Designing a nanobody against an unannotated freshwater protein

The target, an unannotated protein from a freshwater metagenome, or possibly one domain of it: MAPVQVRGIPVAEAFEPYLLDLVKKFKKAGIRADIDTSDDRMQKKIRNAQLEKIPYMMIVGEDDQKAGTVSFRYRNGDQKNGINVDQAIEEILLAIKNRTQI

The starting nanobody and first template, numbered sequentially along its chain: EVQLVESGGGLVQPGGSLRLSCAASGSTSSINAMAWYRQAPGKGRELVAGIDNGGDTAYADSVKGRFTISRDNAKNTLYLQMNSLRPEDTAVYYCAFDEFTSRGGRFPIYWGQGTLVTVSS

Predicted structure:
Amino acid sequence: MAPVQVRGIPVAEAFEPYLLDLVKKFKKAGIRADIDTSDDRMQKKIRNAQLEKIPYMMIVGEDDQKAGTVSFRYRNGDQKNGINVDQAIEEILLAIKNRTQI
Amino acid sequence: EVQLVESGGGLVQPGGSLRLSCAASGSTSSINAMAWYRQAPGKGRELVAGIDNGGDTAYADSVKGRFTISRDNAKNTLYLQMNSLRPEDTAVYYCAFDEFTSRGGRFPIYWGQGTLVTVSS
């Protein structure tokens, strides 16, 4: 079982502060979250997270920062973009609860 | 709009080899990545191998040393050489194409229709 549930992946270094704030918010909600601030290309960060079997890759760029939203890539390659942050937290907490009950 | 066409699947005995191909067309992005995913019956889709436009590769542990991903950037064609095939490699294999923009947090991903690989004695 992977200890990290949500991995933050900034599109560019400029979006790290926004992403760090999101990670704090996810942690306050009880979600195990971290951020990949390495010098790797974004494509590599995504693949490494997928290979670590992290269920949620939280990706933010300019559009998300301007709109106050977040986007996710899942380890199966599916993607959801421009999601309200509070709604995303609620959906992830529910998914974690359902997985624990199964 | 990116279009993906997979080929090369089929029925093969354990220990055999297959080579999958995926032709991509319609992309204008110079920052992209391609990958093979697979989905076995009753299971979720999983990443098998990926390669970016700079040539960096990554492999799932279950295929490392047996599968080799490569791409021909001039033809925008992705390959997966599968050696030492096992029954657990049986799945529909999907080609995926990721386009990236420097501005957006949105990352369109395009999928092929899949090609079936069956490994059975």

Nothing here was measured: every structure and every effect on binding is a model's prediction.

1. The binder's CDR2 residues Asp52 and Asp56 both form salt bridges with target Arg41, and Asp52 also rests against Gln43. Is Asp52Phe+Asp56Phe favourable or unfavourable for binding? Strongly unfavourable, by prediction. No reliable pose emerges, probably because uncharged rings cannot replace carboxylates facing a basic patch.

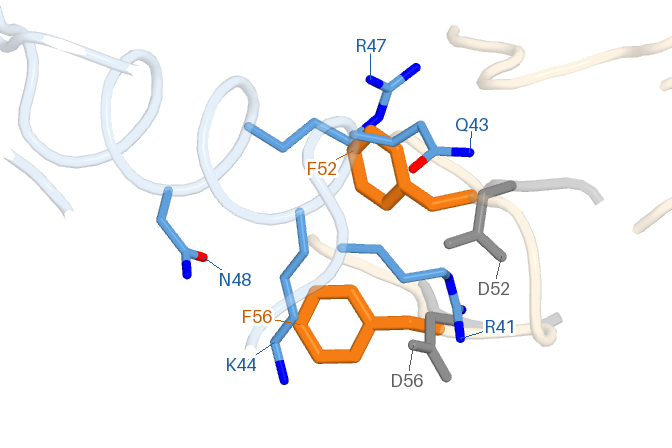
Asp52Phe+Asp56Phe overlaid on the template's pose near target Arg41, Lys44 and Arg47, with old side chains gray, new ones orange and target residues blue. In every panel, a dashed line is a polar contact in that particular model; the discussion ignores those that don't recur across predictions.

2. In CDR3, Asp98 pairs with target Arg73, while Thr101 has no steady partner. Would you keep Asp98Thr+Thr101Ile or drop it? Drop it; predicted binding suffers. Thr98 only grazes target Gln43 and Arg73, Ile101 finds no lasting contact, and binder Asp56 gains a bridge to target Arg47. These contacts leave the responsible mutation unclear.

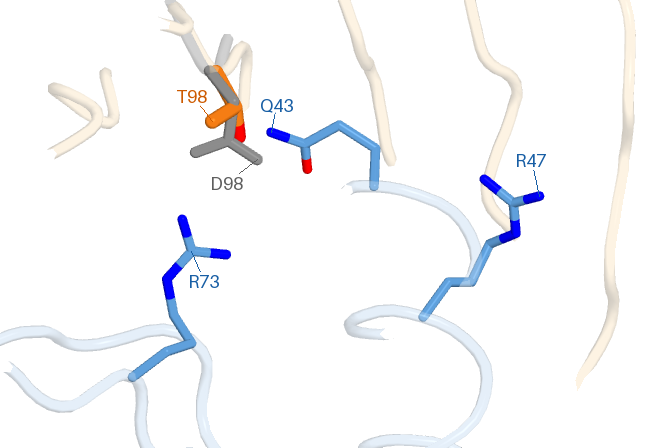
Asp98Thr beside target Gln43, Arg47 and Arg73.

3. Ala33 in CDR1 rests on target Gln43, and Gly105 in CDR3 skims the surface around target Ile59 and Asn81. With Ala33Thr+Gly105Leu, is binding predicted to drop? Yes, it is. Thr33 hardly reaches Gln43. Leu105 lies against target Ile59 and Ser71 and hydrogen-bonds to Asn81 through its backbone, but binder Phe107 leaves target Met42. The added bulk may displace the loop.

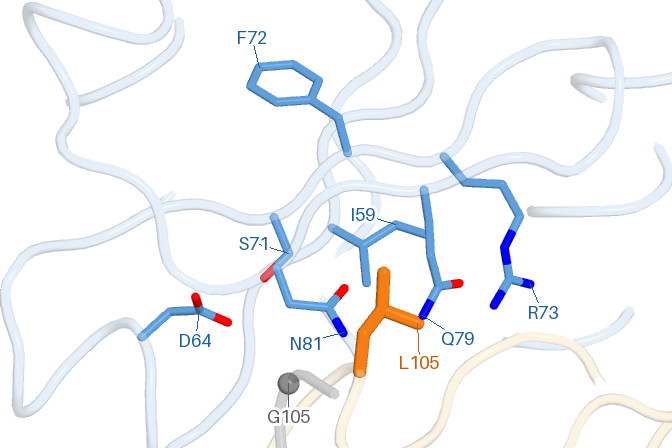
Gly105Leu among target Ile59, Ser71 and Asn81.

4. Should Asp56Ile+Gly105Pro, which replaces a partner of target Arg41 and that same lightly touching glycine, be considered a downgrade from the template? Yes, a predicted downgrade. Pro105 meets target Ile59, Ser71 and Gln79, but Ile56 merely brushes Arg41 and Lys44, and binder Phe107 again leaves target Met42. The lost charge plausibly outweighs the new packing.

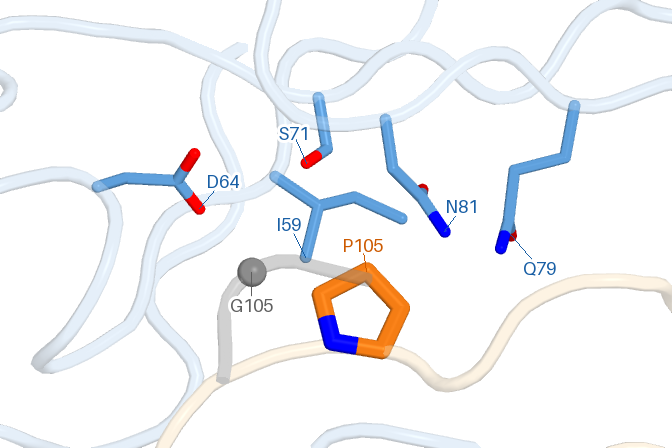
Gly105Pro near target Ile59, Ser71 and Gln79, with the old binder overlaid on the new pose.

5. Asp56 bridges to target Arg41, while Phe107 in CDR3 covers target Met42 and Ile59 and makes a backbone hydrogen bond to Gln79. What's the verdict on Asp56His+Phe107Ser? Unfavourable, with much weaker predicted binding. The model finds no dependable pose. Both a negative charge and a large hydrophobic surface are gone, and either could matter.

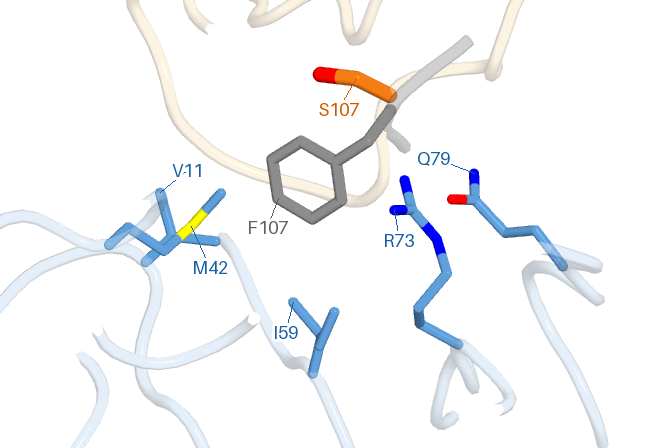
Phe107Ser overlaid on the template's pose near target Met42, Ile59 and Gln79.

6. Asp98 pairs with target Arg73, and Gly104 in CDR3 grazes target Val11, Gly61 and Glu62. Is Asp98Pro+Gly104Asn favourable or unfavourable? The model finds it unfavourable. Asn104 reaches target Asp63, but Pro98 holds no steady contact. Binder Asp52 and Phe107 lose their bonds to target Arg41 and Gln79, respectively, suggesting that a reshaped loop unsettles the wider interface.

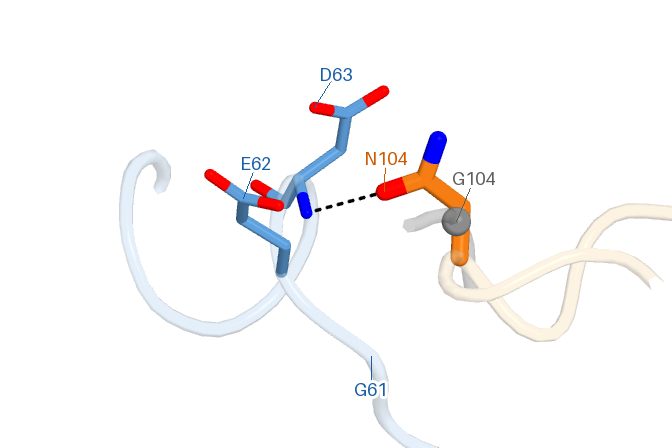
Gly104Asn beside target Gly61, Glu62 and Asp63.

7. Would you keep or drop Ala35Leu+Asp98Tyr, which replaces a CDR1 residue just touching target Arg47 and the partner of target Arg73? Drop it; predicted binding suffers badly. No trustworthy pose is found. Two larger side chains may crowd the target's helix around Gln43 and Arg47.

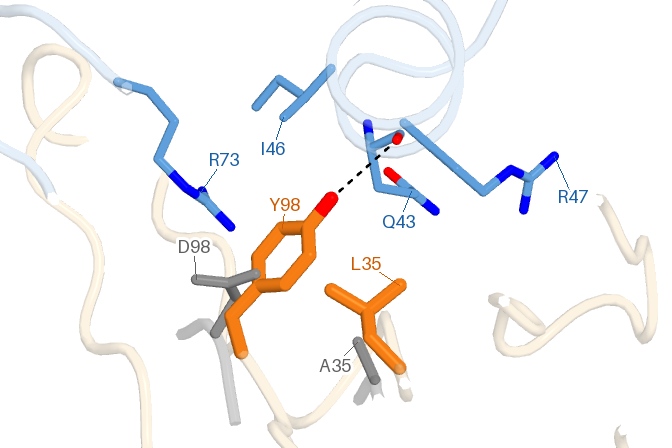
Ala35Leu+Asp98Tyr near target Gln43, Ile46, Arg47 and Arg73.

8. In CDR2, Asn53 lightly touches target Gln43, and Ala58 lightly touches target Arg47 and Leu51. With Asn53His+Ala58Gly, is binding predicted to drop? No, it is predicted to rise sharply, and this variant becomes the template. Both new residues make only glancing contact. However, binder Asp56 gains a salt bridge and a backbone hydrogen bond to target Arg47, and binder Phe100 reaches target Ile46. Removing a methyl group may let CDR2 settle closer, though histidine could contribute.

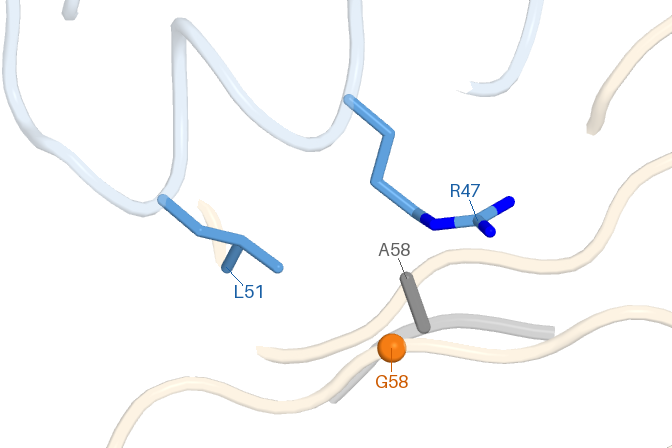
Ala58Gly beside target Arg47 and Leu51.

9. Ala33 rests on target Gln43, while Arg106 in CDR3 now bridges to target Asp64 and leans on Asn81. Is Ala33Tyr+Arg106Pro a downgrade? Yes, according to the prediction. Tyr33 spans target Gln43 and Arg47, and Pro106 meets Ser71 and Asn81. Proline gives up the salt bridge and restricts the backbone, which may cost more than the packing returns.

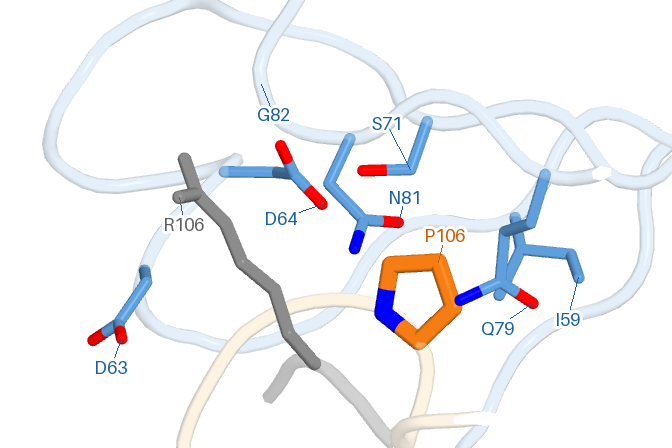
Arg106Pro near target Asp64, Ser71 and Asn81.

10. Gly58 skims target Arg47 and Leu51, and its CDR2 neighbour Tyr59 skims Leu51. What's the verdict on Gly58Asp+Tyr59Phe? Unfavourable, with weaker modelled binding. Phe59 remains peripheral, while Asp58 forms salt bridges with target Lys44 and Arg47. Yet binder Asp56 loses its backbone bond to Arg47, and binder Phe100 leaves target Ile46. Even a complementary charge seems to need more room than position 58 offers.

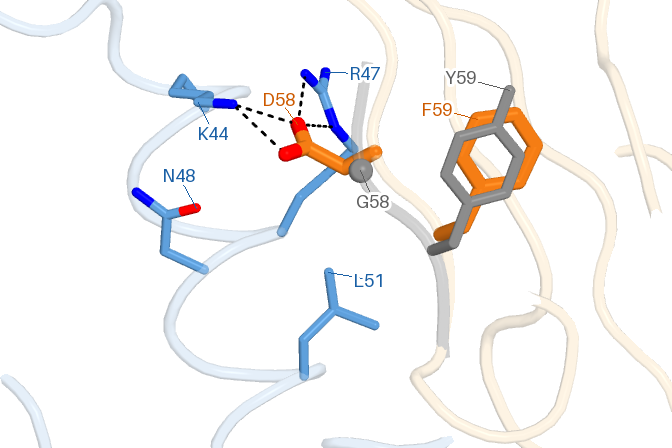
Gly58Asp+Tyr59Phe near target Lys44, Arg47 and Leu51.

11. Gly50 in CDR2 grazes target Arg47, and Phe107 now lies on target Ile46 and Ile59, with its backbone bonded to Gln79. Is Gly50Thr+Phe107Leu favourable or unfavourable? Strongly unfavourable in the model. Leu107 keeps the bond and contacts target Met42 and Ile59. Thr50 presses on Arg47, while binder Asp56 loses its bridge to target Lys44 and its backbone bond to Arg47. Crowding in CDR2 or the missing ring could be responsible.

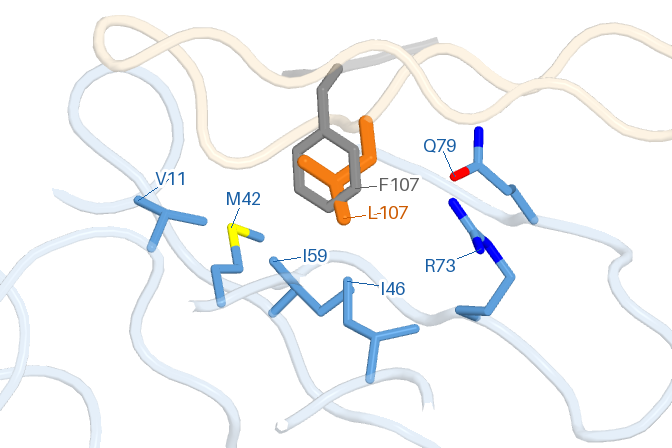
Phe107Leu among target Met42, Ile46, Ile59 and Gln79.

12. In CDR3, Ser102 just reaches target Ala12, and Gly105 just reaches target Gly61. Would you keep Ser102Phe+Gly105Leu or drop it? Drop it; predicted binding falls steeply. Phe102 settles on target Val11 and Phe15, while Leu105 only brushes Val11. The binder's framework residues Tyr37 and Arg45 lose contacts with target Asn76, Gly77 and Asp78, as though the bulkier loop tilts the nanobody away.

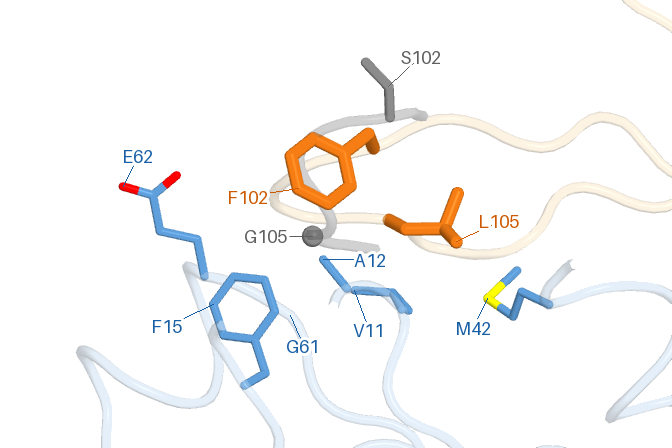
Ser102Phe+Gly105Leu near target Val11, Ala12, Phe15 and Gly61.

13. Asp56 now bridges to target Lys44 and Arg47, and Gly58 skims Arg47 and Leu51. With Asp56Ser+Gly58Leu, is binding predicted to drop? Yes, and by a lot. Ser56 scarcely meets Lys44, Leu58 lies against both basic residues, and binder Phe100 leaves target Ile46. Hydrophobic bulk is probably a poor substitute for charge pairing here.

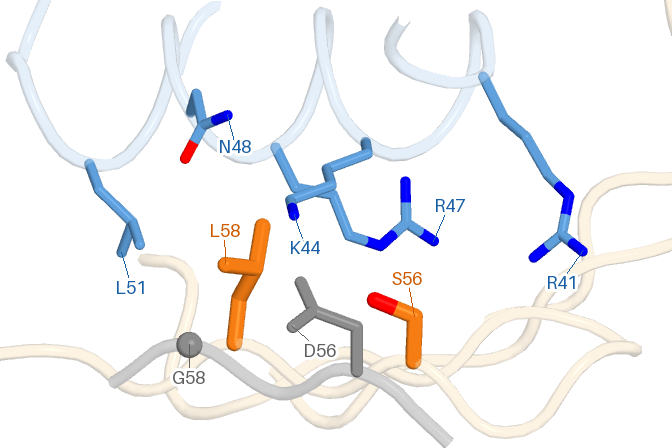
Asp56Ser+Gly58Leu near target Lys44, Arg47 and Leu51.

14. Asp98 still pairs with target Arg73, and Gly105 grazes target Gly61. Should Asp98Thr+Gly105Ala count as a downgrade? No, it is a predicted upgrade and becomes the template. Thr98 gives up the salt bridge, but Ala105 nestles against target Ile59 and Val60 and makes a backbone hydrogen bond to Asn81. Binder Leu47 gains packing on target Arg47 and Gln50. A methyl group may suit this space better than leucine or proline, although none of them was tried alone.

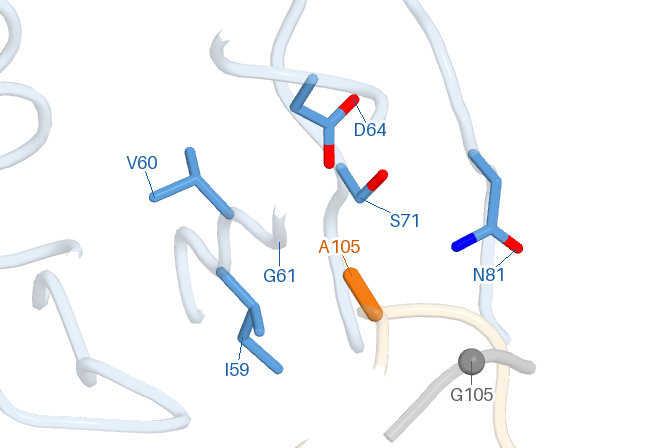
Gly105Ala near target Ile59, Val60 and Asn81, with the old binder overlaid on the new pose.

15. Gly58 sits lightly against target Arg47 and Leu51, and Arg106 leans on target Asn81. What's the verdict on Gly58Pro+Arg106Tyr? Unfavourable, with far weaker binding expected. No convincing pose emerges. Proline may distort CDR2 where glycine fits, though the tyrosine could also be at fault.

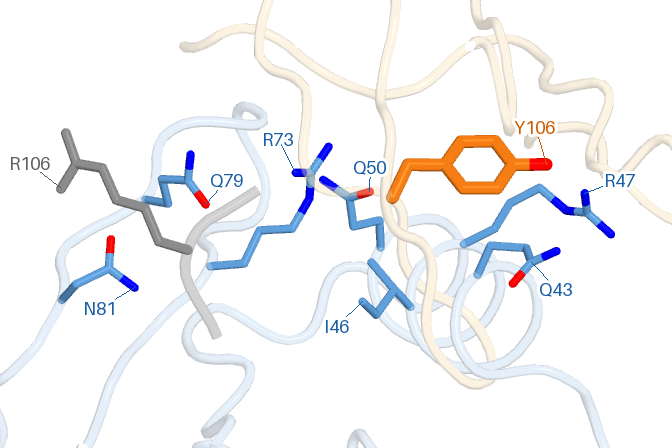
Arg106Tyr overlaid on the template's pose near target Arg73, Gln79 and Asn81.

16. Asp56 holds target Lys44 and Arg47, while Thr101 brushes target Val11 and Met42. Is Asp56Glu+Thr101Val favourable or unfavourable? Strongly unfavourable, the model says, and it cannot place the binder with confidence. Glutamate keeps the charge but reaches farther, so exact geometry may matter, as may the hydroxyl lost at position 101.

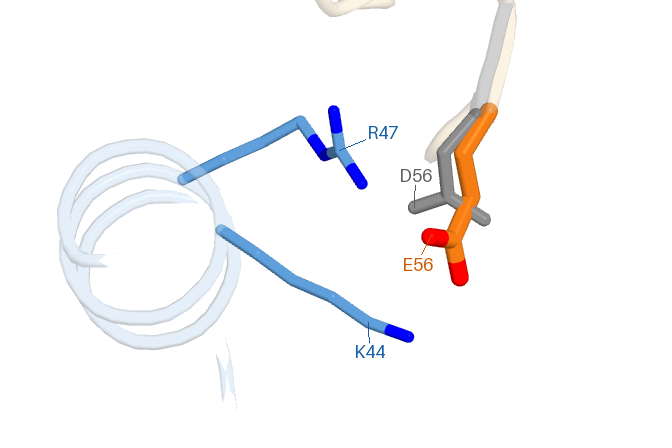
Asp56Glu overlaid on the template's pose beside target Lys44 and Arg47.

17. His53 grazes target Arg41 and Gln43, and Gly104 grazes target Val11 and Gly61. Would you keep His53Asn+Gly104Ser or drop it? Keep it; predicted binding improves. The restored Asn53 hydrogen-bonds to Gln43, while Ser104 only brushes Val11. Binder Arg103 gains a salt bridge with target Glu62, and binder Phe107 packs against target Gln79. The amide's hydrogen bond may help, or serine may steady CDR3.

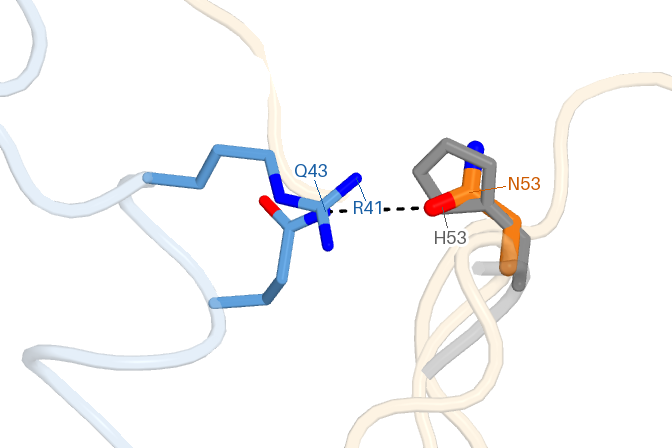
His53Asn beside target Arg41 and Gln43.

This last variant is the best overall, with a confidently modelled interface and much stronger predicted binding than the start. It carries Ala58Gly+Asp98Thr+Gly104Ser+Gly105Ala: EVQLVESGGGLVQPGGSLRLSCAASGSTSSINAMAWYRQAPGKGRELVAGIDNGGDTGYADSVKGRFTISRDNAKNTLYLQMNSLRPEDTAVYYCAFTEFTSRSARFPIYWGQGTLVTVSS

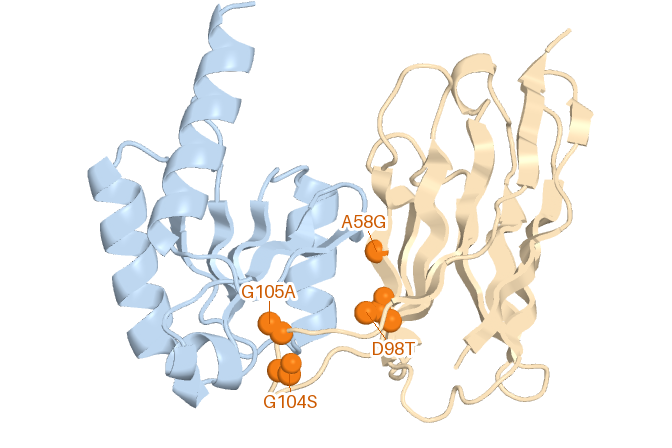
The final complex, with the target pale blue, the binder pale orange and side chains that differ from the start as orange spheres.

So what does this target want? The predictions favor aspartates at binder positions 52 and 56, facing target Arg41, Lys44 and Arg47, with glycine at 58 and a hydrogen-bonding asparagine at 53. In CDR3, they favor phenylalanines at 100 and 107 over the hydrophobic patch of target Met42, Ile46 and Ile59, with Arg103 pairing with target Glu62 and Arg106 resting on target Asn81. Small residues suit 104 and 105, and position 98 can do without its salt bridge. The framework's Tyr37, Arg45, Leu47 and Trp111 should stay seated around target Gln50, Leu51 and Asn76 to Asp78.

Since mutations always came in pairs, individual effects remain inferences. Still, the predictions argue against replacing Asp56 or Phe107, adding bulk at 50, 58 or 105, putting proline into these loops, and gaining a local contact at the expense of the surrounding fit.